Engineer: The target is macrophage migration inhibitory factor (MIF), from bacteria.

Target sequence: MPIANCFIKDKHVSQQELQELTERWAEQVNVDIKDICLTFIPNCMQGGQQYDVLVNLYLPSLWDQDNIKQIQKSLLNILKGFFGTEASEIFIMTSIIRSGHVVEDGEIVEW

Starting minibinder: DEYSDEQVRIAEALLAAAEALLNASKDKEEREFYQRLIRFLKRILNKARYHRMHRQFEEGRRASQ

Predicted complex (target, then binder):
Amino acid sequence: MPIANCFIKDKHVSQQELQELTERWAEQVNVDIKDICLTFIPNCMQGGQQYDVLVNLYLPSLWDQDNIKQIQKSLLNILKGFFGTEASEIFIMTSIIRSGHVVEDGEIVEW
Amino acid sequence: DEYSDEQVRIAEALLAAAEALLNASKDKEEREFYQRLIRFLKRILNKARYHRMHRQFEEGRRASQ
């Protein structure tokens, strides 16, 4: 399932706001809310290049290059709107997860 | 390699039955058999779910074109 770990430099976000944002993203990409996860890690210190939001995005290998581009743009738009920041202040890096490299509900997941 | 909706429905029914049998069983060998069956059925259902979520994403992509 798509998982985005978002490192937030200096904005507080409530659990309710995070849930609503995640629901909006799920709707935009037409994925069940139970099949997507958005994690906010607040108060992150950054050395070197600075970002308001730094994202590690993880996708199953079923997503091809066009899928990756589209879901990255969707996530960028959602985060830009929510934080009220410039697109240049959001960095998204995507990693593709191979079949069998996930444990979910106590089981190895293959696709 | 994608499972049909009917195959998924059958696997879900078998999983529910296997879980019920495990809960009612007291025999160690029977319990181990049902645990293996449950793990196998969960693997099938997880695979089907990952293909379904990707299919749903693709359907939404085409609808927005």
């Amino acid at each position: 399932m798509p998982i985005a770990n978002c490192f937030i430099k200096d904005k507080h976000v409530s659990q309710q706001e995070l849930q609503e944002l995640t629901e909006r993203w799920a709707e935009q990409v037409n994925v069940d809310i139970k099949d997507i996860c958005l994690t906010f890690i607040p108060n992150c210190m950054q050395g070197g290049q600075q970002y308001d939001v730094l994202v590690n995005l993880y996708l199953p290998s079923l997503w091809d290059q066009d899928n990756i581009k589209q879901i990255q743009k969707s996530l960028l738009n959602i985060l830009k709107g929510f934080f009220g920041t410039e697109a240049s202040e959001i960095f998204i890096m995507t990693s593709i997860i191979r079949s069998g490299h996930v444990v979910e509900d106590g089981e190895i997941v293959e696709w | 390699d994608e499972y049909s909706d009917e195959q998924v429905r059958i696997a879900e029914a078998l999983l529910a039955a296997a879980e019920a049998l495990l809960n009612a069983s007291k025999d160690k060998e029977e319990r181990e058999f049902y645990q293996r069956l449950i793990r196998f059925l969960k693997r099938i259902l997880n695979k089907a779910r990952y293909h379904r979520m990707h299919r749903q994403f693709e359907e939404g992509r085409r609808a927005s074109q």

Analyst: All the structures and binding outcomes here are computed rather than measured.

Engineer: The first candidate is Q56S, in the binder's second helix. Gln56 hydrogen-bonds through its backbone to the target's Asn30. What happens?

Analyst: Predicted binding is about the same, so the starting design remains the reference. Ser56 keeps the bond, which probably needs no particular side chain.

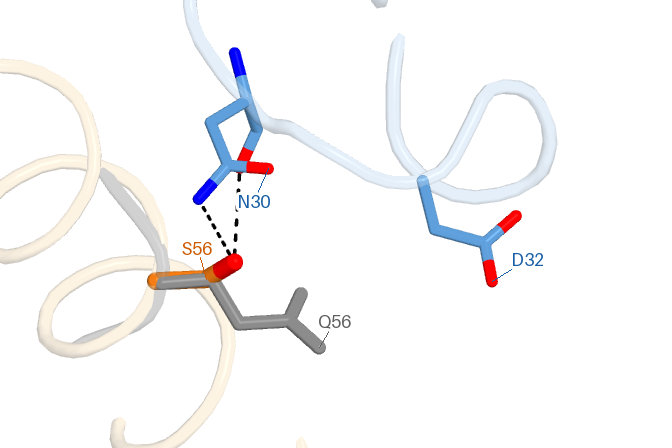
Q56S near the target's Asn30 and Asp32, with the old side chain gray, the new one orange and target residues blue. These views use one predicted model apiece and draw its polar contacts as dashes; only those that persist from model to model count as bonds in the text.

Engineer: Along the same helix, Met53 rests against the target's Met1 and Asp35. What does M53I do?

Analyst: It is predicted to be advantageous and becomes the reference. Ile53 keeps those partners and adds the target's Val31, while the binder's Arg49 trades packing against Asp35 for a hydrogen bond to the target's Lys34 backbone. A stiffer, branched side chain may fit this partly nonpolar patch better.

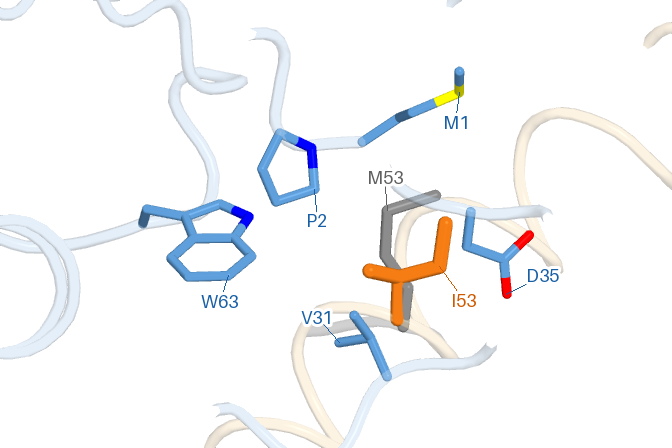
M53I with the target's Met1, Val31 and Asp35.

Engineer: What about H51K with F57M? His51 touches the target's Leu62, and Phe57 lies among its Val29, Trp63, Asn67 and Ile71.

Analyst: Predicted binding is weaker, so neither is kept. Lys51 still meets Leu62. Met57 retains Trp63 and Ile71 but exchanges Val29 and Asn67 for Val31, which the binder's Ile53 loses. A flexible chain may fill this site less well than a ring, though either substitution could be responsible.

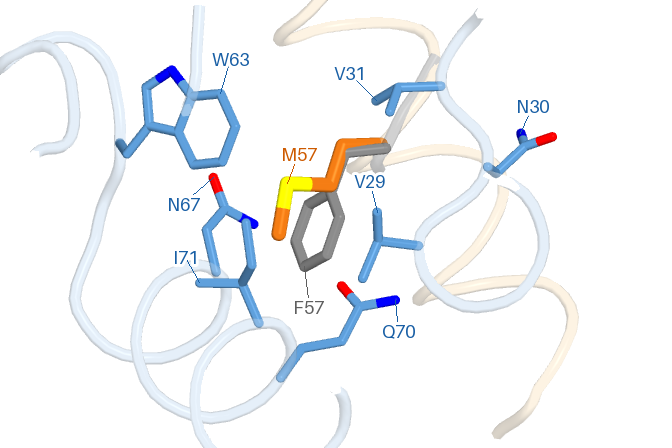
F57M among the target's Val29, Val31, Trp63, Asn67 and Ile71.

Engineer: Asn46 sits against the target's Val109. How does N46L fare?

Analyst: This candidate has stronger predicted binding and is the new reference. Leu46 contacts the target's Glu104 and Glu107 as well as Val109. It likely covers the valine and the glutamates' carbon stems better than a polar amide can.

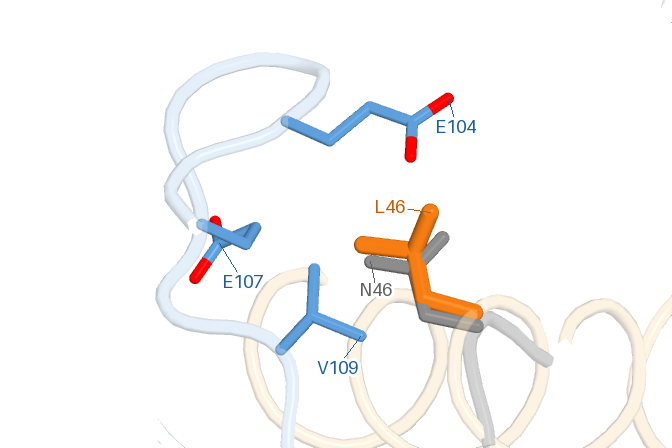
N46L beside the target's Glu104, Glu107 and Val109.

Engineer: Next is R49N with Y50N. Arg49 forms salt bridges with the target's Asp35 and Glu104 and bonds to its Lys34 backbone. Tyr50 nestles among the target's Met1, Pro60, Val109 and Trp111, hydrogen-bonding to Glu104.

Analyst: The pair is predicted to be damaging and is dropped. Asn49 finds no lasting partner, while Asn50 touches Trp111 and bonds to the Met1 backbone. Charge pairing and aromatic bulk disappear together, so either loss could explain it.

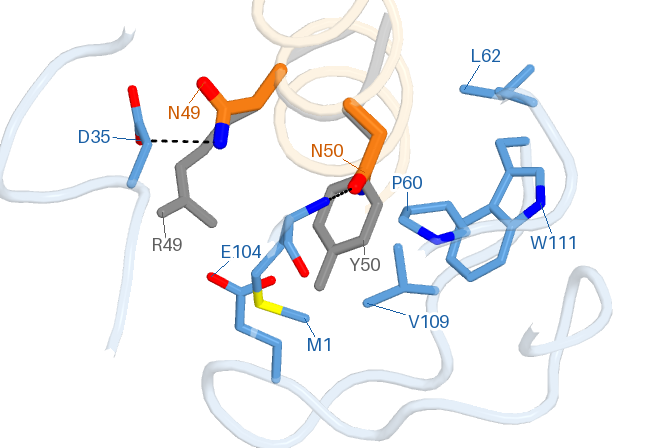
R49N and Y50N with the target's Met1, Asp35, Pro60, Glu104 and Trp111.

Engineer: And R39S with H54V? Arg39 leans against the target's Glu107. His54 contacts the target's Leu62 and Trp63, with hydrogen bonds to the Leu62 backbone and Asn67.

Analyst: Predicted binding is stronger, and both enter the reference. Ser39 hydrogen-bonds to Glu107, while Val54 touches only Trp63. The binder's Lys42, Phe57 and Glu58 gain packing against the target's Asp105, Gln70 and Asn67 respectively, though His51 loses the target's Trp111 and Ile53 its Val31. Smaller side chains may let the helix settle differently, but neither substitution can be credited alone.

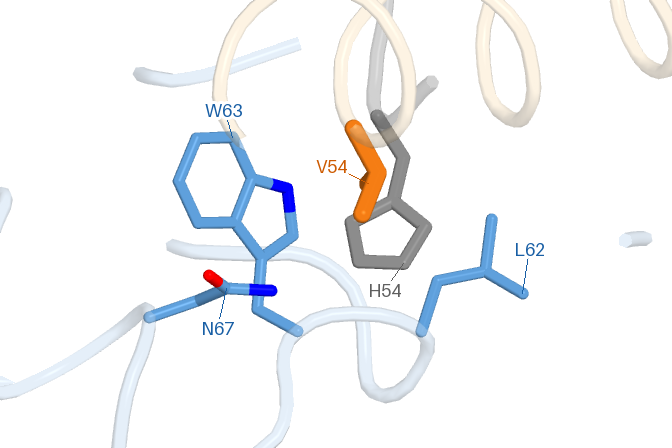
H54V near the target's Leu62, Trp63 and Asn67.

Engineer: Arg43 lies along the target's Glu107 and forms a salt bridge with it. What does R43L give?

Analyst: Weaker predicted binding, so the reference stands. Leu43 still touches Glu107, but it has no charge to complement the acid, which is the likely cost.

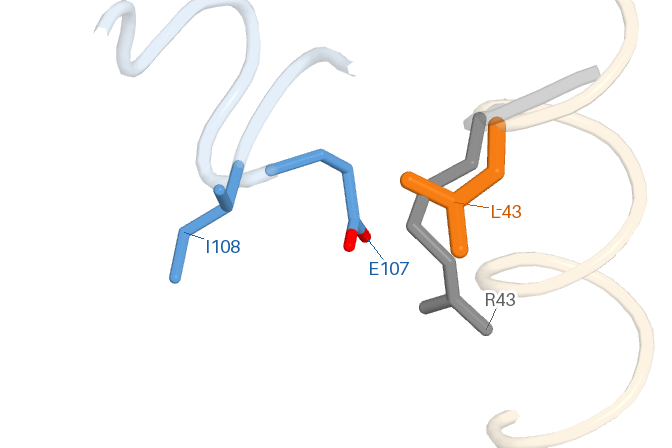
R43L beside the target's Glu107 and Ile108.

Engineer: What if that arginine next to Glu107 becomes lysine, R43K?

Analyst: That is predicted to be tolerated, with no gain, so Arg43 stays. Lys43 touches Glu107 without a salt bridge. Taken with the leucine result, this suggests that nearby positive charge matters more than the specific bridge.

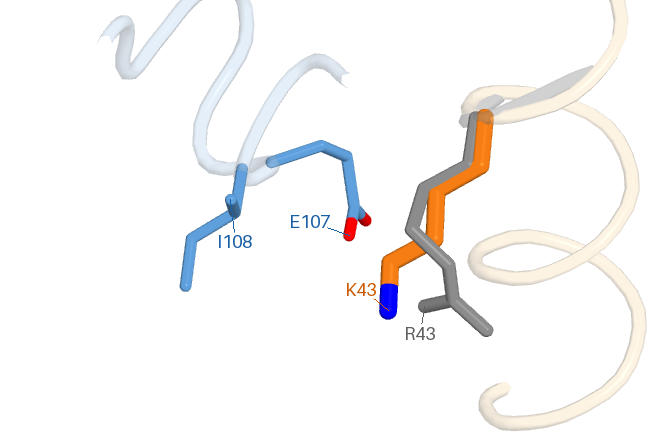
R43K beside the target's Glu107 and Ile108.

Engineer: Near the binder's C-terminus, Arg61 contacts the target's Asp66 and Gln70 and hydrogen-bonds to its Asn67. How about R61M?

Analyst: Predicted binding hardly moves, and the reference is unchanged. Met61 keeps Gln70 and picks up the target's Val29 while losing the other partners. The arginine's polar contacts appear dispensable at this edge.

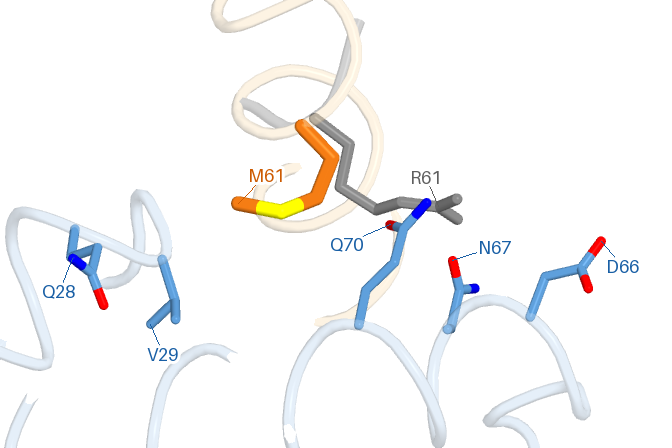
R61M with the target's Val29, Asp66, Asn67 and Gln70.

Engineer: The next candidate combines L46P and F57Y. Leu46 covers the target's Glu104, Glu107 and Val109, and Phe57 meets its Val29, Trp63, Asn67, Gln70 and Ile71.

Analyst: Predicted binding is far weaker, and both are discarded. Tyr57 keeps the ring's contacts and adds a hydrogen bond to the Ile71 backbone. Pro46 holds only Val109, and the binder's Ser39 and Lys42 lose their bonds to the target's Glu107 and Asp105. Proline disrupts helical hydrogen bonding, making it the likelier cause, although the pair cannot clear the tyrosine.

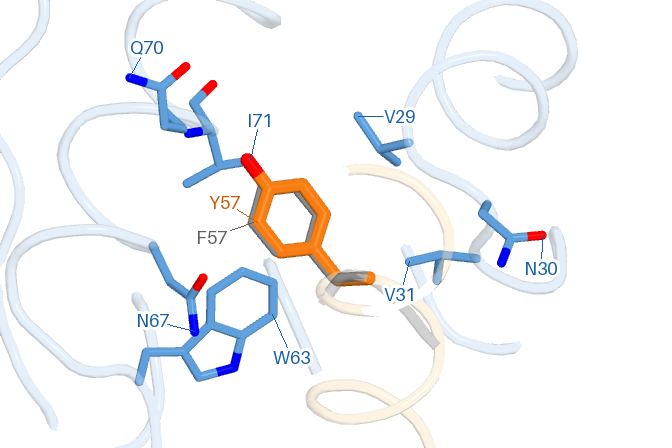
F57Y among the target's Val29, Trp63, Asn67, Gln70 and Ile71.

Engineer: What about Y50A with F57E? Tyr50 occupies the target's site around Pro60 and Trp111, and Phe57 the one around Trp63 and Ile71.

Analyst: This is predicted to be severely damaging and is set aside. The binder has no reliably modelled position, so there are no new contacts to describe. Emptying one largely nonpolar site while putting a charge in the other plausibly removes its main anchors.

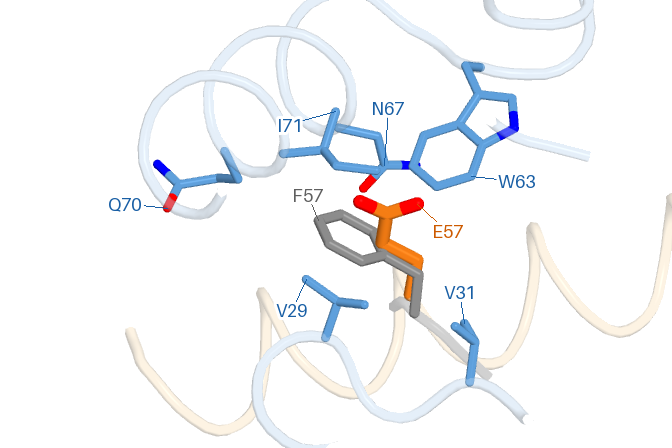
F57E laid onto the earlier design's pose, with the target's Val29, Trp63 and Ile71.

Engineer: Suppose Y50I comes with R52H. Tyr50 spans the target's Met1, Pro60, Val109 and Trp111 and bonds to its Glu104, while Arg52 forms a salt bridge with its Asp35.

Analyst: The reference holds, since predicted binding is weaker. Ile50 reaches only Pro60 and Trp111, His52 has no consistent contact, and the binder's Ile53 loses Met1. Hydrophobicity alone may not replace tyrosine's reach and hydroxyl, but the missing salt bridge could matter too.

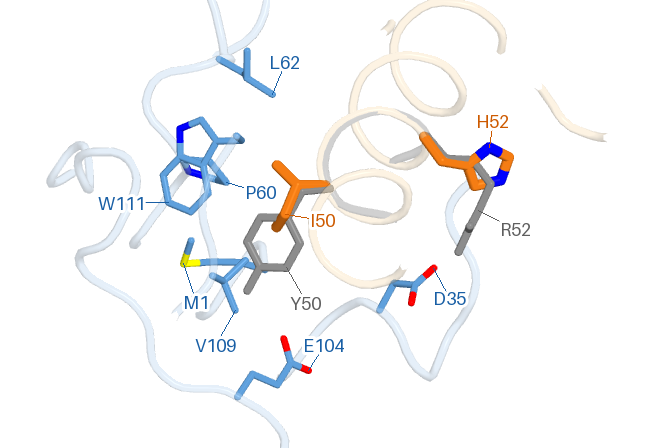
Y50I and R52H with the target's Met1, Asp35, Pro60, Glu104 and Trp111.

Engineer: Back at Leu46, against the target's Glu104, Glu107 and Val109, what does L46D do?

Analyst: It is predicted to be damaging, so leucine stays. Asp46 keeps Val109 but brings a negative charge close to Glu104, and the binder's Lys42, Arg43 and Lys47 each lose some packing. Repulsion and reduced nonpolar coverage probably both contribute, consistent with leucine's advantage over asparagine.

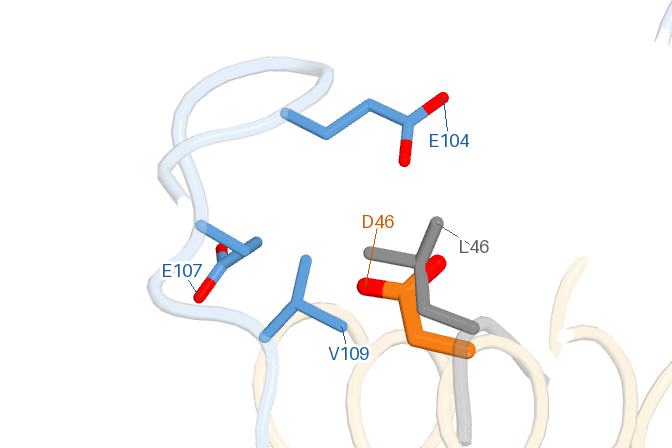
L46D beside the target's Glu104, Glu107 and Val109.

Engineer: Now K47G with E58N. Lys47 lies against the target's Glu110 and Trp111. Glu58 touches and hydrogen-bonds to the target's Asn67, close to the like charge of its Asp64.

Analyst: Predicted binding comes out weaker, and neither is carried forward. Gly47 only grazes the target's Val109 and Glu110. Asn58 keeps the hydrogen bond without the like charge, and the binder's Arg61 gains a salt bridge to the target's Asp66. Glycine's lost packing and poor helix preference may outweigh those gains, though the effects aren't separated.

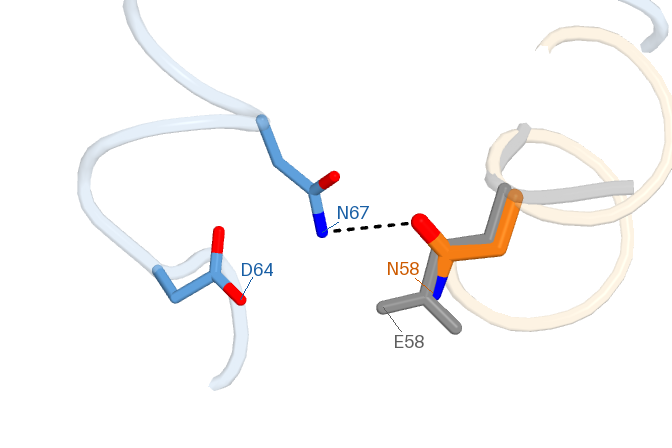
E58N near the target's Asp64 and Asn67.

Engineer: Lys42 touches the target's Asp105 and Glu107, with a salt bridge to Asp105. What happens with K42I?

Analyst: Predicted binding is much weaker, and Lys42 is retained. The modelled placement becomes too uncertain to assign contacts. This acidic loop seems to need a long, positive side chain here, and isoleucine offers neither the reach nor the charge.

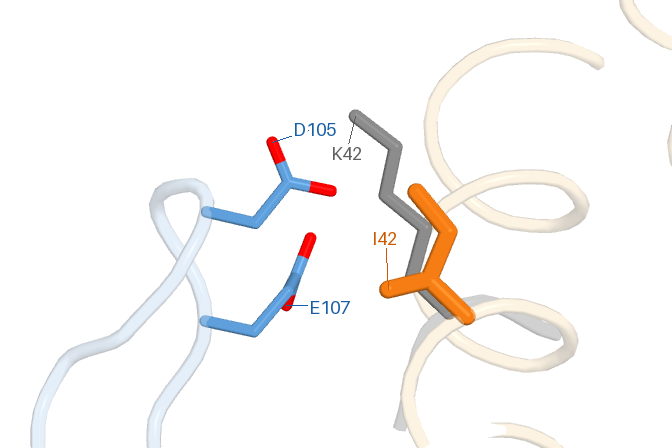
K42I laid onto the earlier design's pose, with the target's Asp105 and Glu107.

Engineer: And Q56N with R61V? Gln56 has its backbone bond to the target's Asn30, and Arg61 meets the target's Asp66, Asn67 and Gln70.

Analyst: Together they are predicted to be tolerated, without displacing the reference. Asn56 preserves the bond, Val61 touches only Gln70, and the binder's Tyr50 loses the target's Met1. Both substituted positions again look permissive.

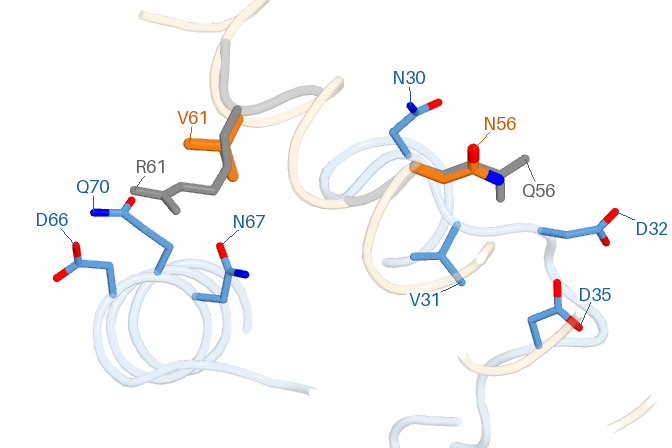
Q56N and R61V with the target's Asn30, Asp66, Asn67 and Gln70.

Engineer: What does Q56L do at that backbone contact with the target's Asn30?

Analyst: It leaves predicted binding essentially level, so Gln56 remains. Leu56 makes the same bond as serine and asparagine do, suggesting that side-chain polarity matters little here.

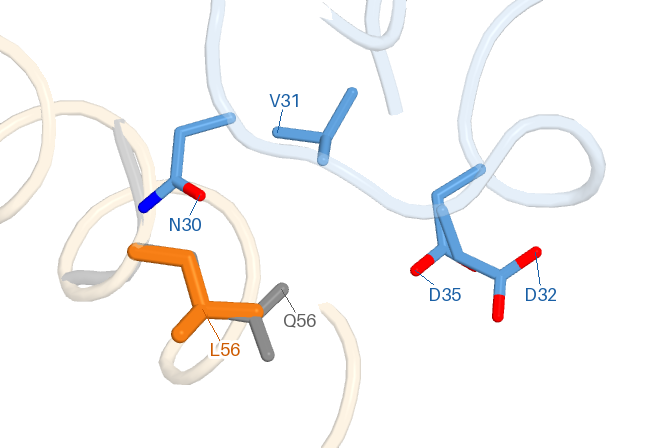
Q56L near the target's Asn30, Val31 and Asp32.

Engineer: How about K47P, replacing the lysine that rests against the target's Glu110 and Trp111?

Analyst: Predicted binding is weaker, and the substitution is not kept. Pro47 contacts Glu110 and the target's Val109 but loses Trp111. The binder's Arg43, Tyr50 and Arg61 also lose some packing, which may reflect strain along the helix.

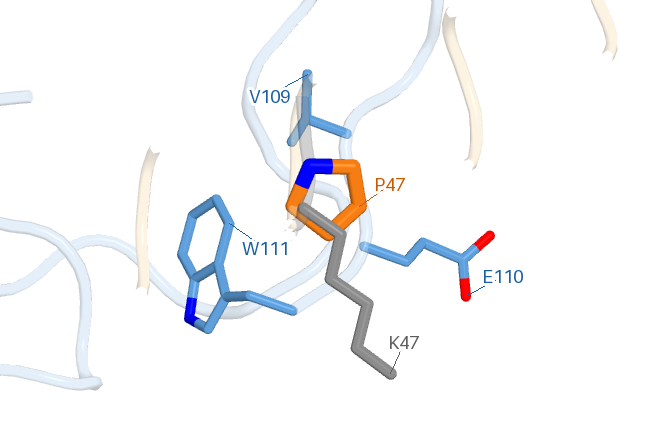
K47P with the target's Val109, Glu110 and Trp111.

Engineer: Which design is best overall?

Analyst: The one carrying R39S, N46L, M53I and H54V. Its predicted binding is far stronger than the starting design's, and its interface is modelled with confidence.

Final sequence: DEYSDEQVRIAEALLAAAEALLNASKDKEEREFYQRLISFLKRILLKARYHRIVRQFEEGRRASQ

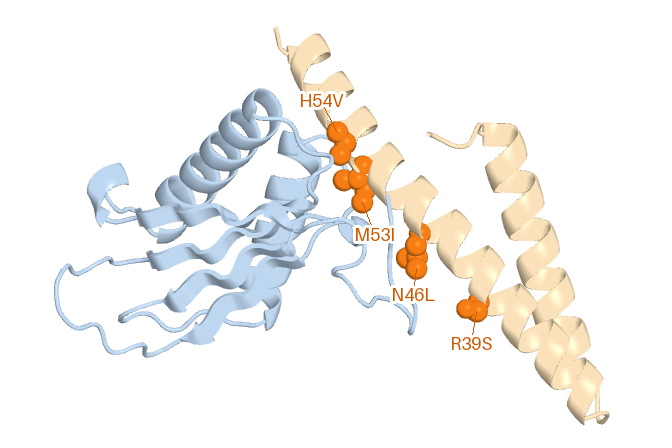
The final complex, with the target pale blue, the binder pale orange and the side chains that differ from the start as orange spheres.

Engineer: What does this target want from a binder?

Analyst: The predictions favor an unbroken helix bringing nonpolar side chains and positive charge to the target. The binder's Tyr50 sits by the target's Pro60 and Trp111, and Phe57 by its Trp63 and Ile71. Large rings appear preferred at both, although that evidence comes from paired substitutions. Leucine suits position 46, over the target's Val109, and isoleucine suits 53, by its Met1. Serine at 39 and valine at 54 are favored as a pair.

Facing the target's acidic loop, the predictions favor lysine at 42 and arginine or lysine at 43. Lys47 against the target's Trp111 looks worth keeping, as do Arg49 and Arg52 by its Asp35, though the arginines' individual contributions are uncertain. Positions 56 and 61 accept varied side chains.

The predictions argue against nonpolar replacements at 42 and 43 and negative charge at 46. They also suggest avoiding proline or glycine in the middle of this helix, and replacing its aromatic rings with small or charged residues.